Engineer: A helical phenylalanine sits amid our site on a YARHG domain-containing protein from unclassified Deltaproteobacteria, and the binder is a nanobody.

The target sequence is MHATWVSLLVWVLLIPEYWVPAVPGREDLGDFRVGKWASAGEFPTLAECEQFRATTIGITSAQGALDAAARFNSGMCLDKEEAQKYLSR

The starting nanobody is EVQLVESGGGLVQAGGSLRLFCAASGFIDNTAVMAWLRQAPGKRREWVALISASGTTLYADSVKDRFTISRDNAKNTVSLQMNSLKPEDTAIYFCAREKGGKISLWGQGTQVTVSS

Here is the predicted structure of the unmutated complex.
């Protein structure tokens, strides 16, 4: 038996699985070689997903882990049905 | 106004386990992201684990599968179970709270020392 996704709506934080900056210091640029995404967590609301994403960007930036910060900055919060389209690879 | 107090640190042999606890001395917003960070001698403070209000977790690669963060909103506590400890885990461990998308409050820390 399944609970319906409508009654248990889930938001997924997607981040690029691999990240190669095209220009040093431009962490906003994506990986030209790979179009793969990974889940970094699930959340009951969009707001909580974005809060978690923002917190992670902040903490990794403060530590100088700029590659990690870029991955989360390029991330997106999508409902589980939309997220599955990216995770099926 | 709110103070975070860490406890549970100590000396342990490599391969051993410790459980750290964090208690707030006042009101803590149960919607906040909570974190553990650590600082080894001569190193910058680094994040260890995050936990969302709903219990979703994220770990630094160096501790993944060995450490488990958890929270008890009814008791206003956060804990960190640390297993398979290595000398490289030696550090002062800090509990921290998010506000406005930023880590903005942490305690004085608790020392963890892992001997080989």
């Amino acid at each position: 038996m399944h609970a319906t996704w409508v009654s248990l709506l889930v938001w997924v934080l997607l981040i690029p699985e691999y990240w190669v900056p095209a220009v040093p210091g431009r962490e906003d640029l994506g990986d030209f070689r790979v179009g793969k995404w990974a889940s970094a967590g699930e959340f009951p609301t969009l707001a909580e997903c974005e809060q978690f994403r923002a917190t992670t960007i902040g903490i990794t930036s403060a530590q100088g882990a700029l590659d990690a910060a870029a991955r989360f900055n390029s991330g997106m919060c999508l409902d589980k049905e939309e997220a599955q389209k990216y995770l099926s690879r | 106004e709110v103070q975070l107090v860490e406890s549970g640190g100590g000396l342990v042999q490599a391969g051993g386990s410790l459980r750290l606890f964090c208690a707030a001395s006042g009101f803590i917003d149960n919607t906040a992201v909570m974190a553990w960070l650590r600082q080894a001698p001569g190193k910058r403070r680094e994040w260890v684990a995050l936990i969302s209000a709903s219990g979703t977790t994220l770990y630094a690669d160096s501790v993944k599968d060995r450490f488990t963060i958890s929270r008890d909103n009814a008791k206003n506590t956060v804990s960190l179970q640390m297993n398979s400890l290595k000398p490289e885990d030696t550090a002062i461990y800090f509990c921290a709270r998010e506000k406005g998308g930023k880590i903005s409050l942490w305690g004085q820390g608790t020392q963890v020392t892992v001997s080989s």

Analyst: That is target Phe52. Every structure and binding effect here is computed, not measured. Numbering runs sequentially along each chain, without an antibody scheme.

Engineer: Binder Ile103, in CDR3, rests against target Thr55 and Ile59. Does Ile103→Leu gain or lose affinity?

Analyst: Neither; predicted affinity is conserved, so the start remains the running best. Leucine keeps only the Ile59 contact, which apparently suffices.

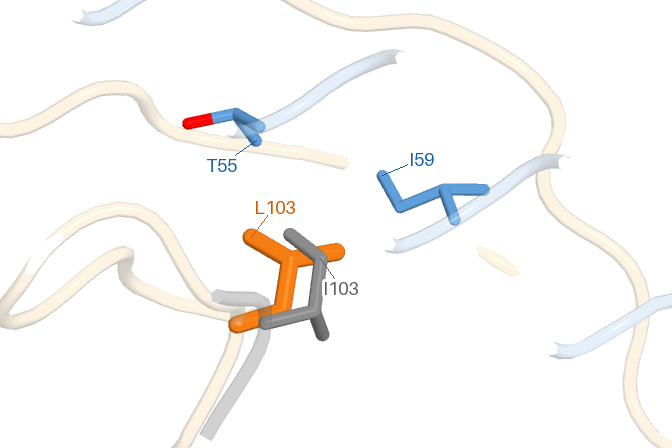
Ile103→Leu beside target Thr55 and Ile59, with the old side chain gray, the new one orange and the target blue. Each close-up shows one of several predicted models, with close polar atoms joined by dashes; some don't hold up in repeat predictions, and the text doesn't count them.

Engineer: Binder Ala32, in CDR1, grazes target Gln51. In CDR2, Ser52 hydrogen-bonds to target Glu48 and touches Phe52, while Ala53 brushes Glu48. Does Ala32→Tyr + Ser52→Thr + Ala53→Ile affect binding?

Analyst: It seems to: predicted binding weakens, with no reliable pose. Added bulk may crowd the Glu48 region, but no single substitution can be blamed.

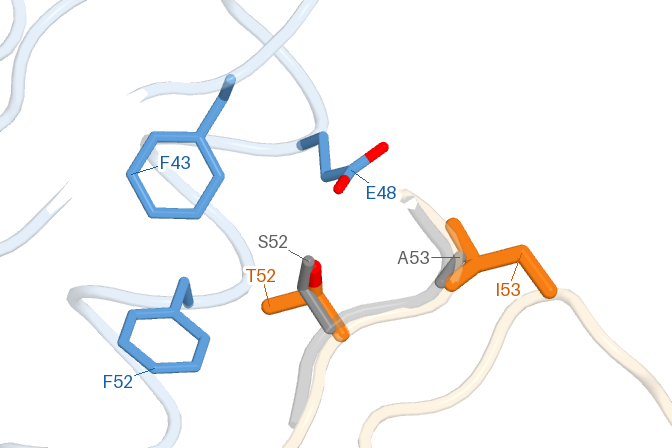
Ser52→Thr and Ala53→Ile, overlaid on the earlier pose, near target Phe43, Glu48 and Phe52.

Engineer: Binder Val33, in CDR1, contacts target Gln51, Phe52 and Thr55. Glu98, in CDR3, hydrogen-bonds to Gln51 and touches Thr55. What's Val33→Thr + Ala53→Thr + Glu98→Leu likely to do?

Analyst: Likely diminish binding, and the modelled placement is uncertain. Leucine cannot make Glu98's hydrogen bond, though the other substitutions may matter too.

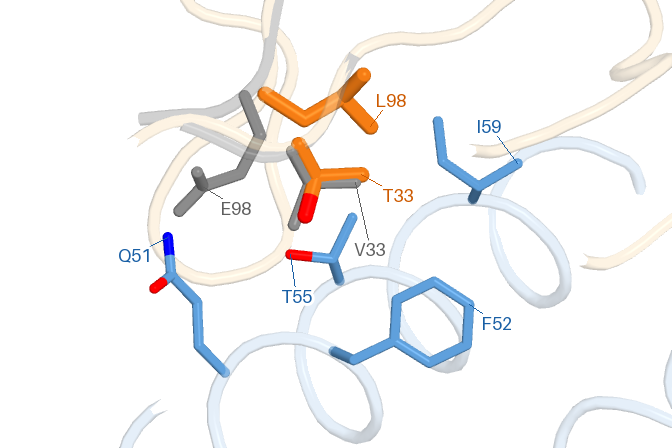
Val33→Thr and Glu98→Leu with target Gln51, Phe52, Thr55 and Ile59.

Engineer: Binder Thr56, in CDR2, hydrogen-bonds to the target's Glu42 backbone and leans on Phe43. Does binding rise after Thr56→Arg?

Analyst: No, it is predicted to fall, leaving no dependable pose. Long, charged arginine probably fits poorly against this strand.

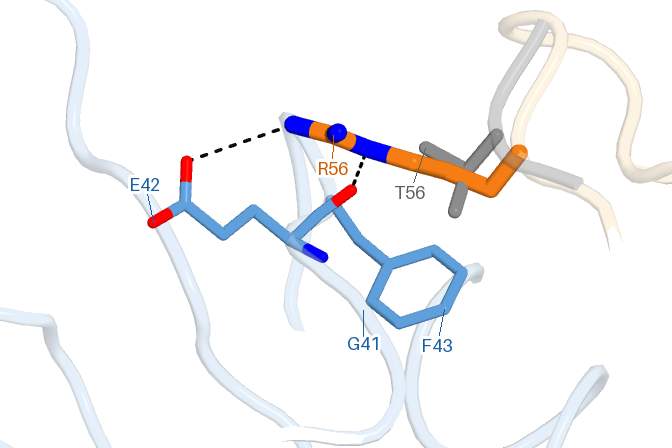
Thr56→Arg beside target Gly41, Glu42 and Phe43.

Engineer: Binder Gly101, in CDR3, skims target Ala54 and Thr55, the helix that Val33 and Ile103 also touch. Does Val33→Phe + Gly101→Leu + Ile103→Met improve or worsen binding?

Analyst: Worsens it, in the prediction, and the pose is unresolved. Phenylalanine may overfill valine's space, but this variant doesn't isolate that.

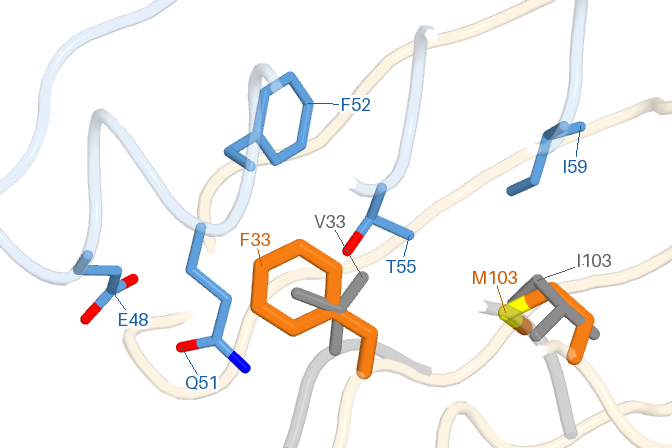
Val33→Phe and Ile103→Met facing target Gln51, Phe52, Thr55 and Ile59.

Engineer: Back at binder Thr56, against target Glu42 and Phe43, what's the outcome of Thr56→Lys?

Analyst: A predicted reduction, without a trustworthy pose. As with arginine, a nearby glutamate doesn't seem to compensate for a long, positive side chain.

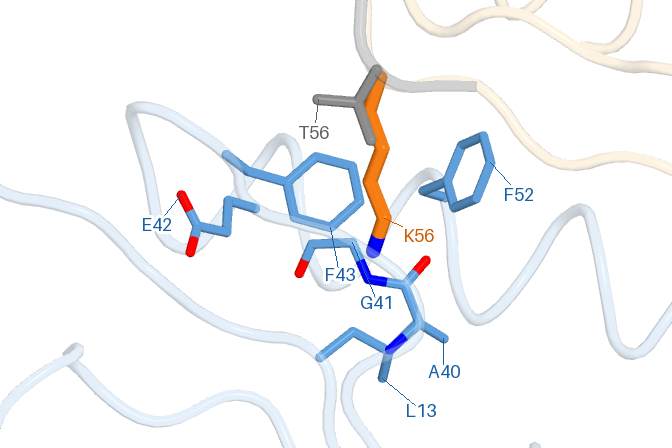
Thr56→Lys, overlaid on the earlier pose, near target Gly41, Glu42, Phe43 and Phe52.

Engineer: Binder Ala53 only brushes target Glu48. Does Ala53→Lys gain or lose affinity?

Analyst: It loses predicted affinity, and no clear pose emerges. A salt bridge is conceivable, but lysine might instead disturb the loop's hydrogen bonds to Glu48.

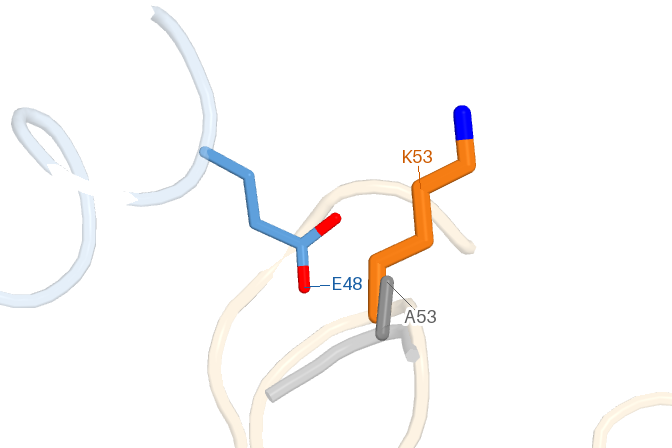
Ala53→Lys beside target Glu48.

Engineer: Does Gly101→Tyr, where the binder just skims target Ala54 and Thr55, affect binding?

Analyst: It seems to: predicted binding improves, making this the running best. Tyrosine lies against target Gln51 and Ala54, plausibly covering helix surface that glycine leaves bare.

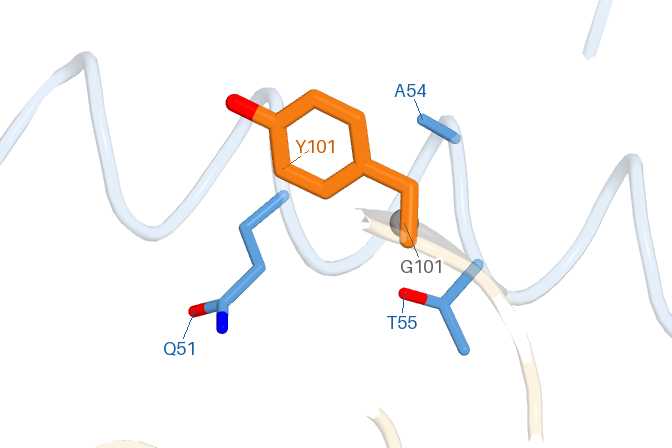
Gly101→Tyr with target Gln51, Ala54 and Thr55.

Engineer: Binder Thr31, in CDR1, makes a backbone hydrogen bond to target Gln51. Thr56 meets target Gly41, Glu42 and Phe43, and Leu58, in CDR2, touches target Phe52, Thr56 and Phe72. What's Thr31→Asn + Thr56→Val + Leu58→Val likely to do?

Analyst: Likely enhance binding, so all three carry forward. Asn31 keeps the backbone bond. Val56 gives up the Glu42 bond and contacts Gly41, Phe43 and Phe52, while Val58 retains both its phenylalanines. In the framework, Leu37 shifts from target Ile59 to Gln63, and Trp47 loses its Ile59 contact and Gln63 bond. Compact nonpolar groups may suit this aromatic patch, but the credit can't be divided.

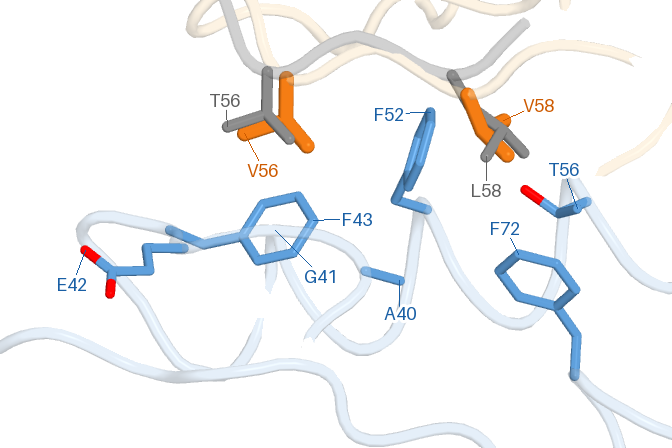
Thr56→Val and Leu58→Val among target Gly41, Phe43, Phe52 and Phe72.

Engineer: Binder Thr57, in CDR2, hardly reaches target Ala40 and Phe52. Does binding rise after Thr57→Ser?

Analyst: Yes, it is predicted to rise, and this becomes the running best. Serine's contacts are equally faint, but binder Leu50 now touches target Thr55. Perhaps the loop settles differently.

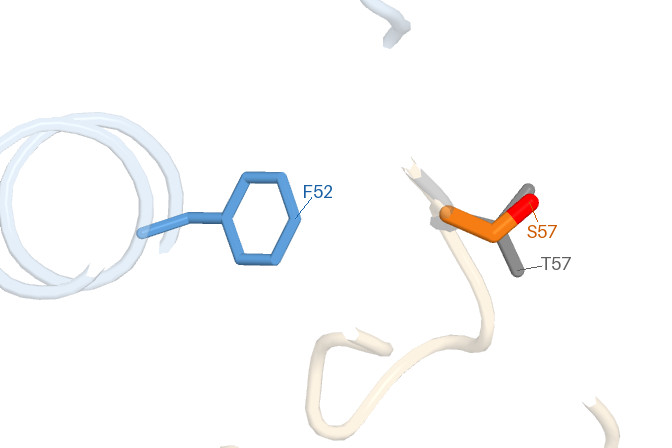
Thr57→Ser near target Phe52.

Engineer: Binder Ser52 hydrogen-bonds to target Glu48 and touches Phe52. Does Ser52→Asn improve or worsen binding?

Analyst: Worsens it sharply in the prediction, with no credible pose. Asparagine can donate hydrogen bonds too, but the space probably suits only a small hydroxyl side chain.

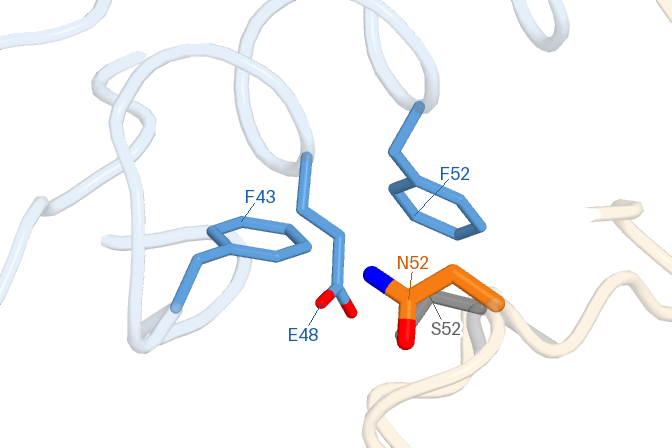
Ser52→Asn, overlaid on the earlier pose, near target Phe43, Glu48 and Phe52.

Engineer: Binder Val56 sits against target Gly41 and Phe43. What's the outcome of Val56→Ala?

Analyst: A large predicted reduction. Alanine keeps Phe43 but loses Gly41, and a new contact between binder Tyr101 and target Thr55 doesn't compensate. Taken with arginine and lysine, this suggests the position needs a compact, branched side chain.

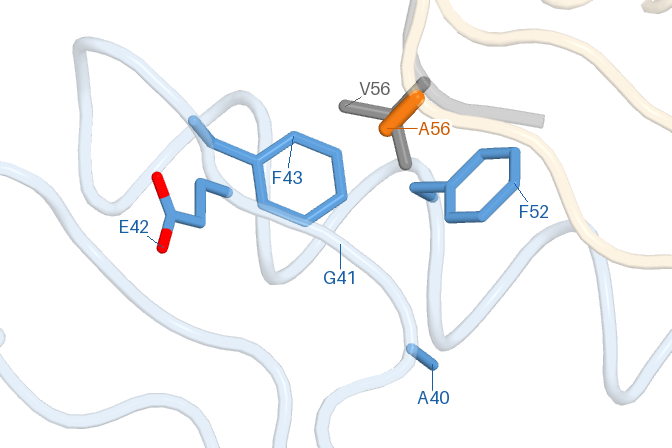
Val56→Ala with target Gly41, Phe43 and Phe52.

Engineer: Binder Val33 nestles among target Gln51, Phe52 and Thr55. Does Val33→Tyr gain or lose affinity?

Analyst: It loses much of its predicted affinity, and the pose is unreliable. The ring probably has no room against the helix.

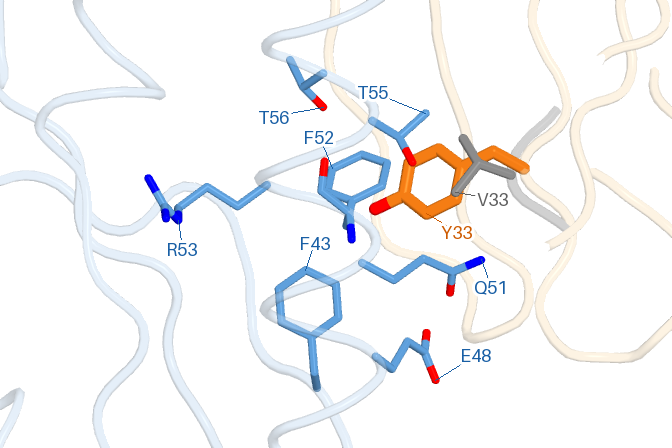
Val33→Tyr, overlaid on the earlier pose, near target Gln51, Phe52 and Thr55.

Engineer: Does Val33→Thr alone, against those same target residues, affect binding?

Analyst: It seems to: predicted binding weakens greatly, again without a settled pose. Threonine nearly matches valine's shape, so burying a hydroxyl is the likely cost. Both size and nonpolar character appear to matter.

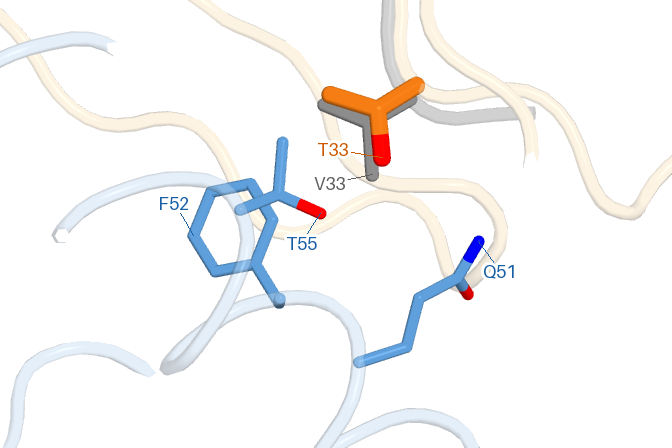
Val33→Thr, overlaid on the earlier pose, facing target Gln51, Phe52 and Thr55.

Engineer: Binder Asn31 bonds through its backbone to target Gln51, Val58 touches Phe52 and Phe72, and Tyr101 covers Gln51 and Ala54. What's Asn31→Asp + Val58→Leu + Tyr101→Gly likely to do?

Analyst: Likely diminish binding severely, with no convincing pose. Removing tyrosine undoes an earlier gain, but the added charge and longer leucine could also contribute.

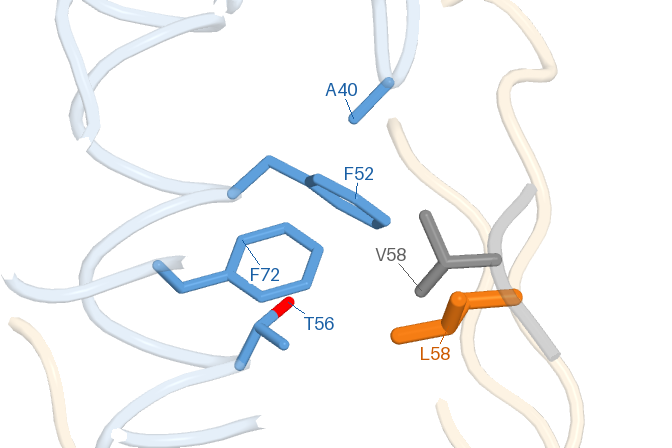
Val58→Leu near target Ala40, Phe52, Thr56 and Phe72.

Engineer: Binder Ile28, in CDR1, has no lasting target contact. Does binding rise after Ile28→Thr?

Analyst: Yes, it rises in the prediction, and the substitution is kept. Threonine makes no steady contact either, so the contacts don't explain the gain.

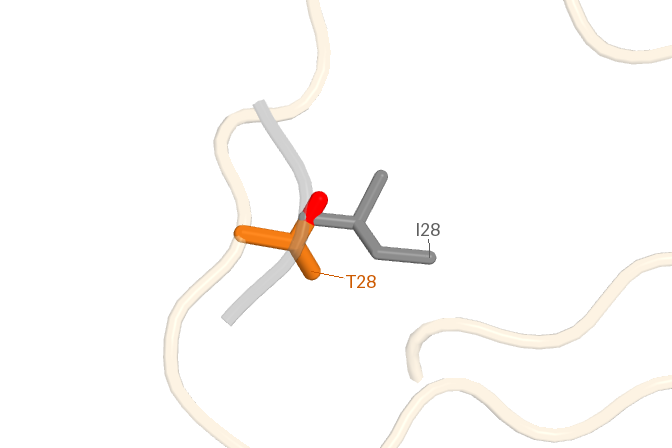
Ile28→Thr, with no target residue close enough to draw.

Engineer: Which design comes out best overall?

Analyst: That one, carrying Ile28→Thr + Thr31→Asn + Thr56→Val + Thr57→Ser + Leu58→Val + Gly101→Tyr. It is predicted to bind far better than the start, with a confidently modelled interface.

Its sequence is EVQLVESGGGLVQAGGSLRLFCAASGFTDNNAVMAWLRQAPGKRREWVALISASGVSVYADSVKDRFTISRDNAKNTVSLQMNSLKPEDTAIYFCAREKGYKISLWGQGTQVTVSS

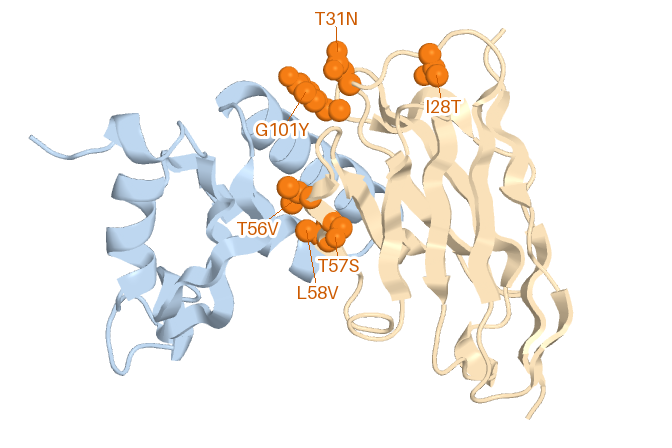
The final complex, with the target pale blue, the binder pale orange and side chains that differ from the start as orange spheres.

Engineer: What does this target want from a binder?

Analyst: The predictions favor snug nonpolar packing around target Phe52, supplied by binder Val33, Leu50, Val56 and Val58, with the latter two also reaching target Phe43 and Phe72, respectively. Hydrogen bonds flank that core: binder Ser52 and Ser54 to target Glu48, and binder Glu98 and the Asn31 backbone to target Gln51. Tyrosine at binder 101 covers the helix, and either isoleucine or leucine at 103 meets target Ile59. Away from close contact, the predictions prefer the binder's Thr28 and Ser57.

In the binder, they disfavor rings or a hydroxyl at 33, enlarging Ser52, lysine at 53, and either long positive side chains or alanine at 56.